Student: The target is an acyl-CoA hydrolase from Weeksellaceae.

Target sequence: MNHVSFNHPIPEGGIVVLEAKVSRAFSTSMEIYVDVWLDDPIANKKIHTNEGIYTFVAVDEYNKPVPIPQMEPETDLEKERYAAAFRRRELSLILSGRMKPKDSVELKKLFQD

Starting minibinder: DDTVIITIFINELPDRVDVTVYINRPLTLEDLEAFIDLALYLAVKYSLKRGIKTVKETIYVIN

Backbone model:
Amino acid sequence: MNHVSFNHPIPEGGIVVLEAKVSRAFSTSMEIYVDVWLDDPIANKKIHTNEGIYTFVAVDEYNKPVPIPQMEPETDLEKERYAAAFRRRELSLILSGRMKPKDSVELKKLFQD
Amino acid sequence: DDTVIITIFINELPDRVDVTVYINRPLTLEDLEAFIDLALYLAVKYSLKRGIKTVKETIYVIN
Repeated sequence: MNHVSFNHPIPEGGIVVLEAKVSRAFSTSMEIYVDVWLDDPIANKKIHTNEGIYTFVAVDEYNKPVPIPQMEPETDLEKERYAAAFRRRELSLILSGRMKPKDSVELKKLFQD
Repeated sequence: DDTVIITIFINELPDRVDVTVYINRPLTLEDLEAFIDLALYLAVKYSLKRGIKTVKETIYVIN
């Protein structure tokens, strides 16, 4: 949890809302965006922050990847996150050595007008 | 009595899963991290089970 800052426990009357939303399902992995809203009665503040972005791989009991149902974005925000998830995945694959930079669709886009 | 009680209700809707949590102590960072893990777990579970992409978890700090 890299984006939520805590100075004290949230006391009675506090409300926290978490929204975990799949940005994009790839073949056997998915990216999930988490948003957090804090209503802290002592700090007398309401805070909205993006908590984080998480990647999961779906596996069976033998640790073999399994297919994930595809999900289509509907809203403009969902479509934006859907495209951004693809960019993050390609970068991750390049950095881990699982994709060569020359094979990246998104790197080719960055060097084009 | 310093007994901690956490009550969790899970409601499956057609396009999202709603989770309601009541906790009877001040919510610590460690507690928040655990509830984020629950939301992530449910998001993964229900995306695989039903193709549902959204989990909304609301946590009420009570006495």

All structures and outcomes here are model predictions, untested by experiment.

The first mutant has E to I at position 57, where the binder's third strand touches target L18 and hydrogen-bonds to its backbone. Is affinity likely to rise or fall?

Tutor: It is predicted to fall. I57 keeps both interactions, while binder P26 loses target P9, and binder E33 and I36 lose target M1. The local contacts don't explain the decline.

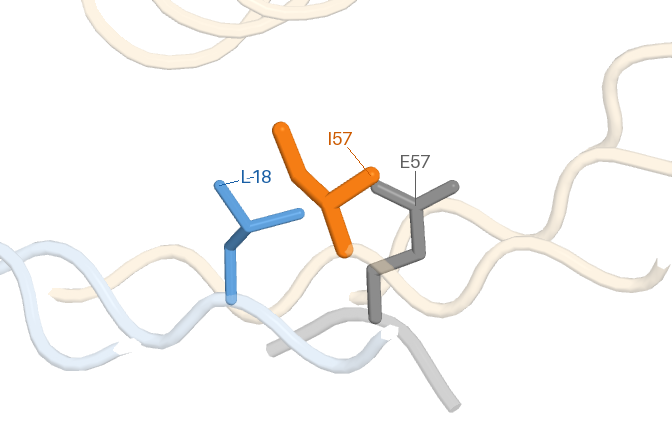
E to I at position 57 beside target L18, with the old side chain gray, the new one orange and the target blue. The close-ups each come from a single predicted structure, whose polar contacts are dashed; the discussion ignores those that don't recur across predictions.

Student: Would you expect T to P at position 28 to destabilise the complex? That loop threonine rests against target P9.

Tutor: Yes, severely, in the prediction. P28 finds no steady partner, the binder shifts, and its L27 loses a backbone hydrogen bond to target I10, though its E33 gains contacts with target S5 and F6. Proline's rigid backbone may distort this loop.

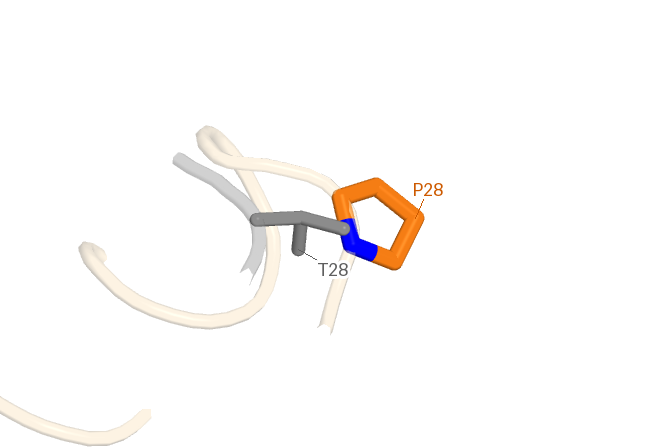
T to P at position 28 in an overlay, with no target residue near enough to draw.

Student: Take T to S at position 28, L to K at 29 and V to R at 44 together. The originals touch target P9, F6, and M30 with F56, respectively. Would the binder lose grip?

Tutor: Yes, its predicted grip loosens greatly, and no reliable bound arrangement emerges. Two charges now face nonpolar surface, a plausible cost, but no single replacement can be blamed.

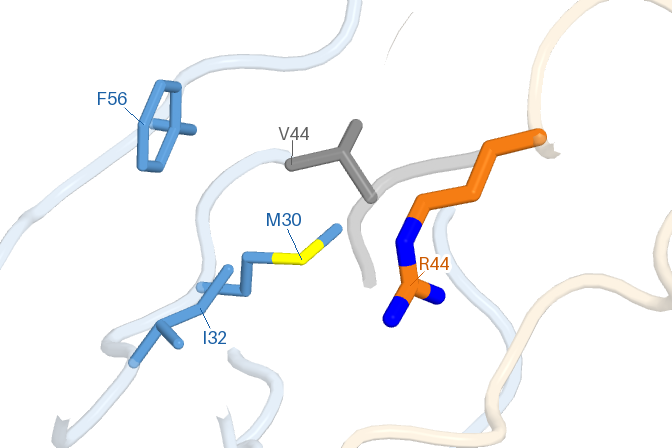
V to R at position 44, overlaid near target M30, I32 and F56.

Student: S47, in the binder's first helix, touches target M30 and M71. With S to Y at position 47, would binding get stronger?

Tutor: Yes, it is predicted to strengthen, and this becomes the working design. Y47 keeps both partners, adds target V22, A25 and P69, and hydrogen-bonds to the P69 backbone. The ring probably fills a nonpolar pocket that serine left largely empty, outweighing the contacts that binder E33 and I36 lose with target M1.

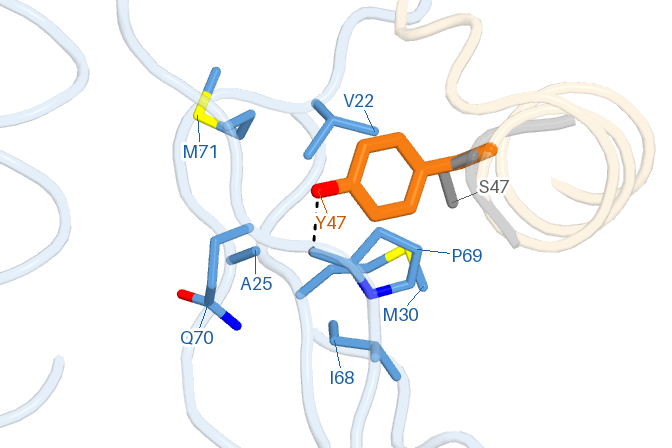
S to Y at position 47 among target V22, A25, M30, P69 and M71.

Student: What is your verdict on E to K at position 57, the strand residue paired with target L18: help, hindrance or neither?

Tutor: A predicted hindrance. K57 retains the packing and backbone bond, so the contacts offer no explanation for the cost of reversing this charge.

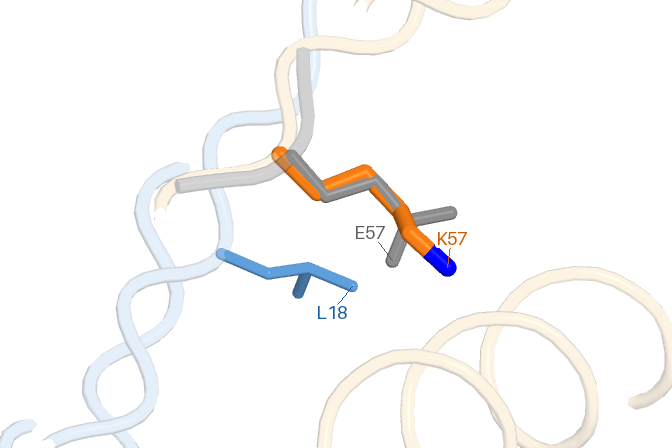
E to K at position 57 beside target L18.

Student: Is K to M at position 56 likely to gain or lose affinity? This strand lysine lies against target V17.

Tutor: Likely neither; predicted affinity holds. However, the binder sits differently, with M56 against target F56, so this says little about methionine at the original site. The working design keeps lysine.

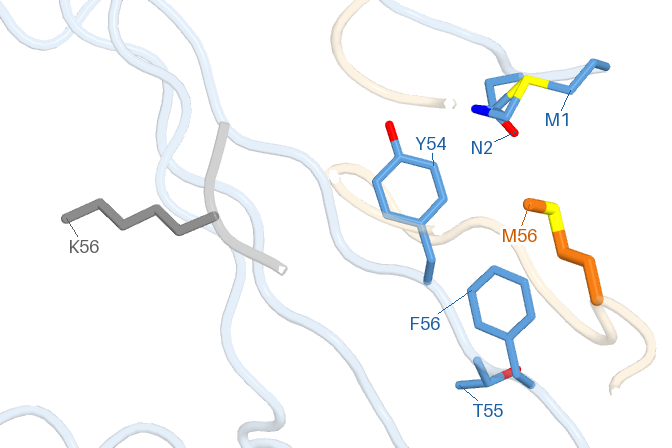
K to M at position 56, overlaid near target Y54, T55 and F56.

Student: Would E to S at position 57, again at the contact with target L18, destabilise the complex?

Tutor: No, computed stability stays about the same, and the working design is unchanged. Serine preserves the packing and backbone bond, suggesting that glutamate's length and charge are dispensable.

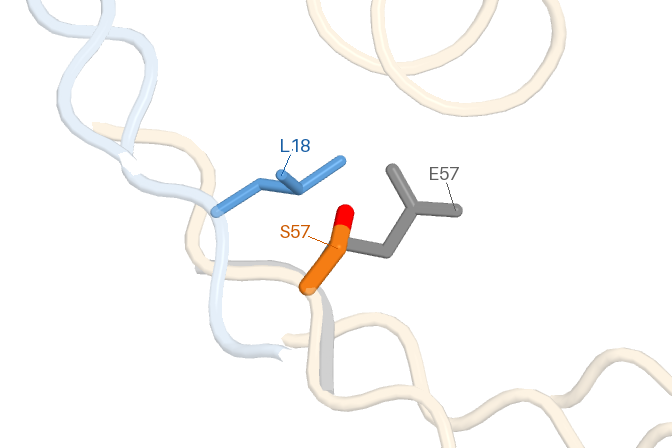
E to S at position 57 beside target L18.

Student: The next mutant combines L to F at position 40, Y to M at 47 and E to P at 57. L40 touches target I32, V34, Y54 and F56, Y47 fills its pocket, and E57 pairs with target L18. Would it lose grip?

Tutor: Yes, the modelled grip is far looser, without a dependable binding position. Proline lacks the backbone NH used in strand pairing, phenylalanine may crowd its site, and methionine lacks tyrosine's hydroxyl. Any of these could contribute.

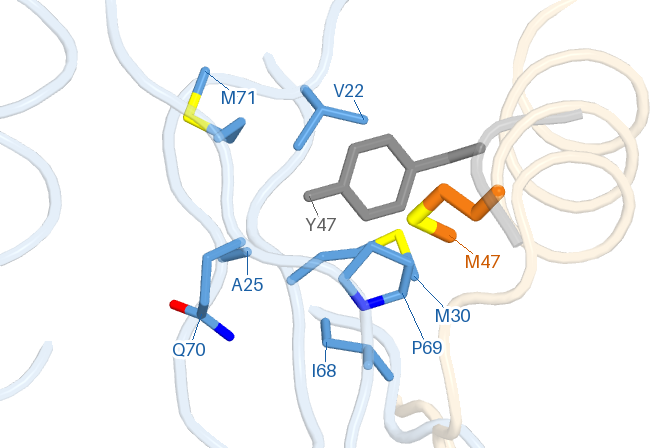
Y to M at position 47, overlaid near target V22, A25, M30, P69 and M71.

Student: Y47 touches target V22, A25, M30, P69 and M71. With only Y to D at position 47, would binding strengthen?

Tutor: No, it is predicted to weaken drastically, and the binder has no convincing placement. Aspartate probably leaves the pocket unfilled while bringing a charge into nonpolar surroundings.

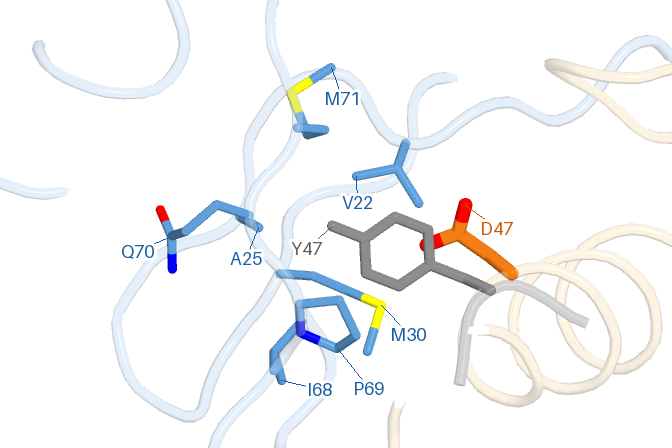
Y to D at position 47 among target V22, A25, M30, P69 and M71.

Student: Does I to K at position 62 help or hinder? This loop isoleucine only grazes target E12.

Tutor: Neither, by the prediction, so isoleucine stays. The binder adopts another orientation, and K62 has no lasting target contact. Placing lysine near a glutamate evidently doesn't guarantee a salt bridge.

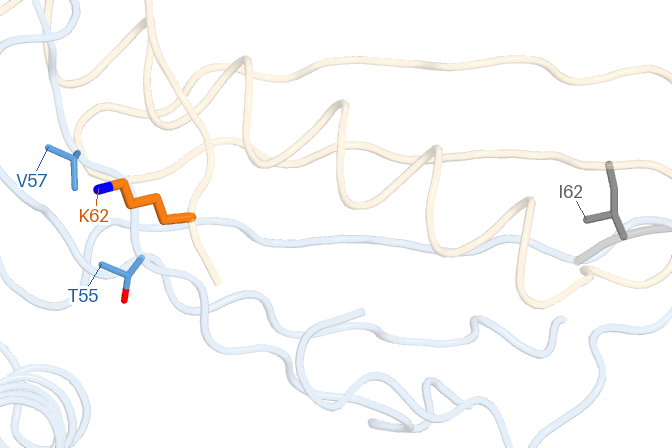
I to K at position 62, overlaid near target T55 and V57.

Student: How is affinity likely to respond to L to D at position 29, where the binder's helix meets target F6?

Tutor: It is predicted to hold, and the working design stays. D29 just brushes target V4 and F6. The binder shifts, losing contacts with target P9 and I10, while its D15 gains a salt bridge to target K21 but also approaches the like-charged E78. These gains and losses may cancel.

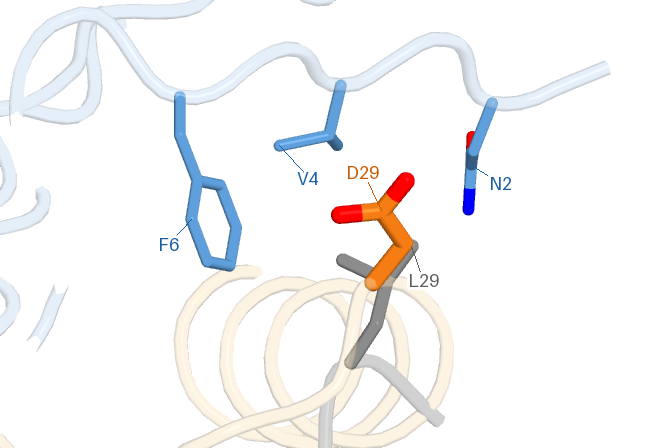
L to D at position 29 near target N2, V4 and F6.

Student: Consider L to R at position 27, L to A at 32 and T to I at 54. L27 touches target I10 and V16 and bonds to the I10 backbone, L32 touches target F6, and T54 touches target E19 and K21. Would this destabilise the complex?

Tutor: No, predicted stability is similar, though in a different binding arrangement. R27 scarcely reaches target I10, A32 meets target V16, and I54 has no steady partner. The contacts don't explain the tie, and none of these replacements is kept.

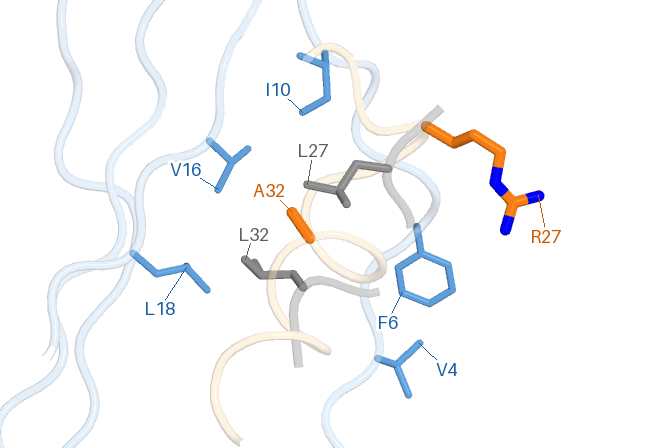
L to A at position 32 and L to R at 27 near target F6, I10 and V16.

Student: Now L to R at position 48, K to E at 53 and I to V at 59. L48 touches target M30, A58 and I68. K53 hydrogen-bonds to the target backbone at V22 and E72 and forms a salt bridge with E78. I59 pairs with target V16 and touches L18. Would the grip loosen?

Tutor: Yes, greatly, according to the prediction, which gives no trustworthy complex. E53 could repel target E78, and R48 puts charge against a nonpolar patch, but their effects can't be separated from valine's.

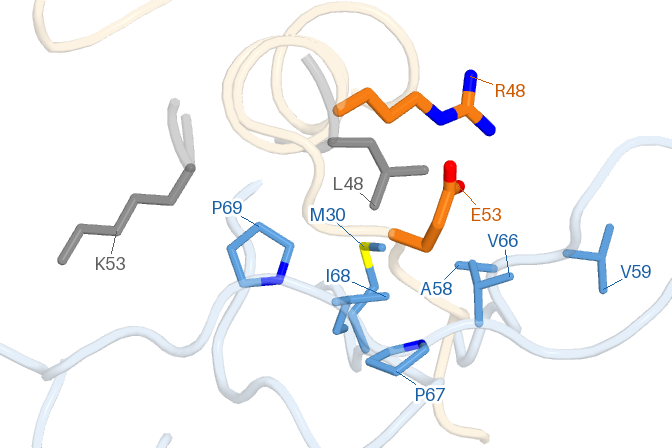
K to E at position 53 and L to R at 48, overlaid near target M30, A58 and I68.

Student: Suppose the binder carries T to I at position 28, I to T at 36 and E to Q at 57. T28 touches target P9, while I36 and E57 touch target L18. Would binding get stronger?

Tutor: Yes, stronger binding is predicted, and all three enter the working design. I28 keeps target P9, T36 touches target M1, and Q57 still pairs with L18. Binder P26 loses P9, and binder I59 loses L18. Isoleucine may suit the nonpolar proline ring, but the gain belongs to the combination.

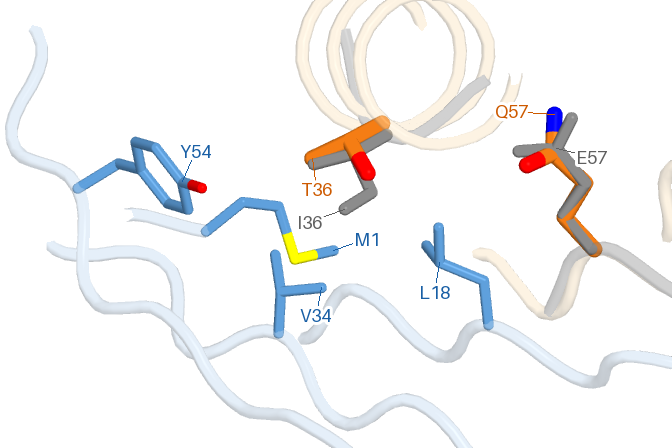
E to Q at position 57 and I to T at 36 near target M1, L18, V34 and Y54.

Student: What is your verdict on N to K at position 63, the binder's last residue, which rests on target E12?

Tutor: A hindrance to predicted binding. K63 hardly reaches E12 and forms no salt bridge, although binder L32 and T58 gain target L18 and V17, respectively. The shorter asparagine may simply fit this end better.

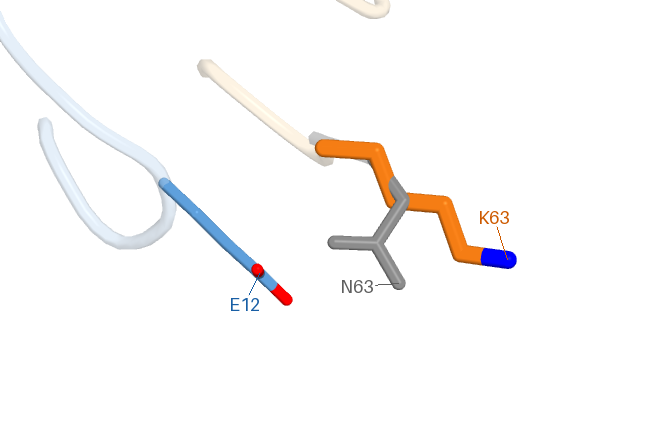
N to K at position 63 beside target E12.

Student: Take Y to F at position 47, L to A at 48 and I to K at 59. Y47 bonds to target P69 in its pocket, L48 touches target M30, A58 and I68, and I59 pairs with target V16. Would affinity rise or fall?

Tutor: It is predicted to fall sharply, with no well-defined binding mode. The mutant loses a hydroxyl and two bulky nonpolar side chains at once, so it can't tell us whether phenylalanine alone would do.

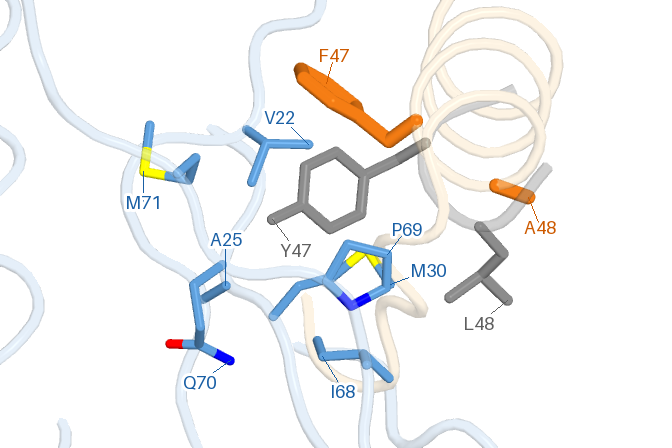
Y to F at position 47 and L to A at 48, overlaid near target M30, I68, P69 and M71.

Student: Would Y to D at position 47 destabilise the present working design? Tyrosine has the same pocket contacts and bond to target P69.

Tutor: Yes, the complex is predicted to be less stable, though the drop is smaller than before. D47 touches only target M30. Binder L48 loses target I68, and binder K53 trades target E72 and E78 for P69 and M71. Removing the ring seems to unsettle its neighbours too.

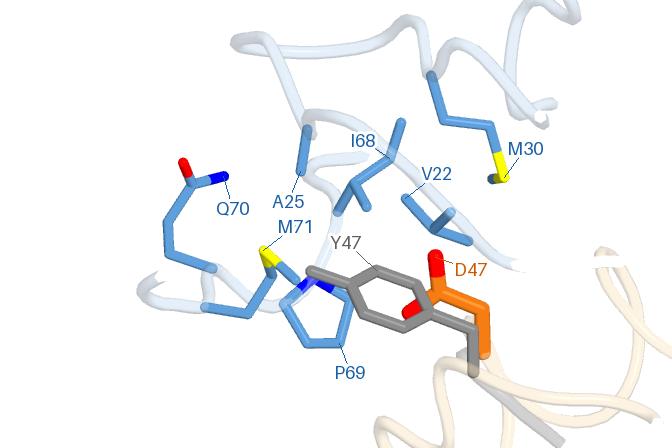
Y to D at position 47 among target V22, A25, M30, P69 and M71.

Student: With V to P at position 44, where the helix touches target M30 and F56, would the binder lose grip?

Tutor: Yes, its predicted grip loosens. P44 meets target M30 and I32 as the binder shifts. Binder V17 gains a backbone bond to target A20, but binder I28, L29 and Y47 lose target P9, F6 and M30, respectively. Proline probably disturbs the helix that positions them.

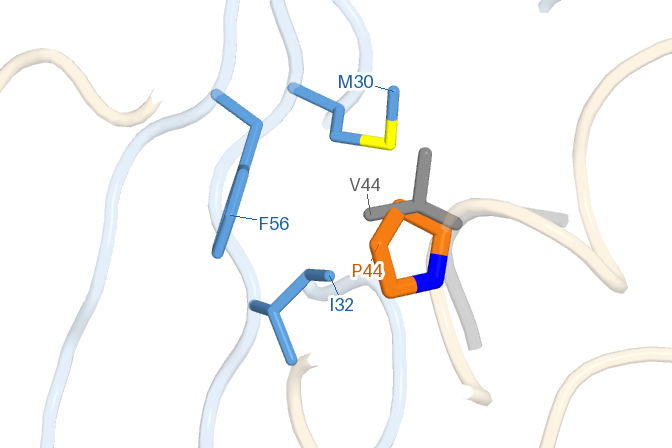
V to P at position 44 near target M30, I32 and F56.

Student: Which design comes out best overall?

Tutor: The one with S to Y at position 47, T to I at 28, I to T at 36 and E to Q at 57. It is predicted to bind far better than the start, with a confidently modelled interface.

Final sequence: DDTVIITIFINELPDRVDVTVYINRPLILEDLEAFTDLALYLAVKYYLKRGIKTVKQTIYVIN

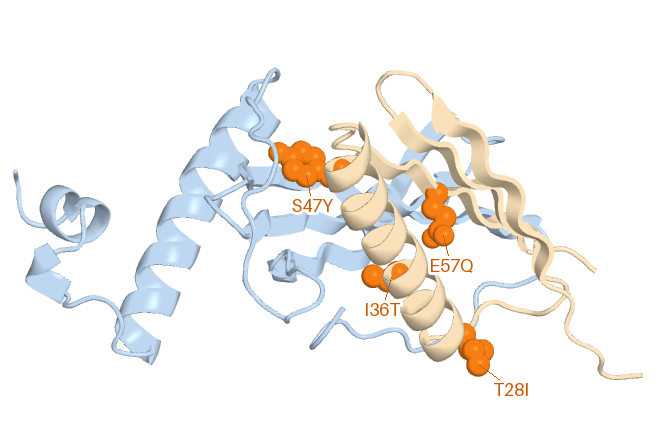
The final complex, with the target pale blue, the binder pale orange and the changed side chains as orange spheres.

Student: What does this target want from a binder?

Tutor: The predictions favor a paired strand beside a helix with a nonpolar face. Binder positions 53, 55, 57, 59 and 61 make backbone hydrogen bonds along the target from V22 to G13. Position 57 accepts glutamate, serine or, in combination, glutamine, while isoleucine and lysine fare worse.

The clearest preference is tyrosine at 47, filling the pocket and bonding to target P69. Nonpolar L40, V44 and L48 cover the target surface around M30 and F56, and K53 supplies a positive charge for target E78, though the evidence for 40, 48 and 53 comes only from contacts and combined replacements. Binder L27 and I28 hold target I10 and P9.

The predictions argue against proline at 28 or 44, aspartate at 47 and lysine at 63 and, less certainly, against charges at 44 and 48 or a negative residue at 53.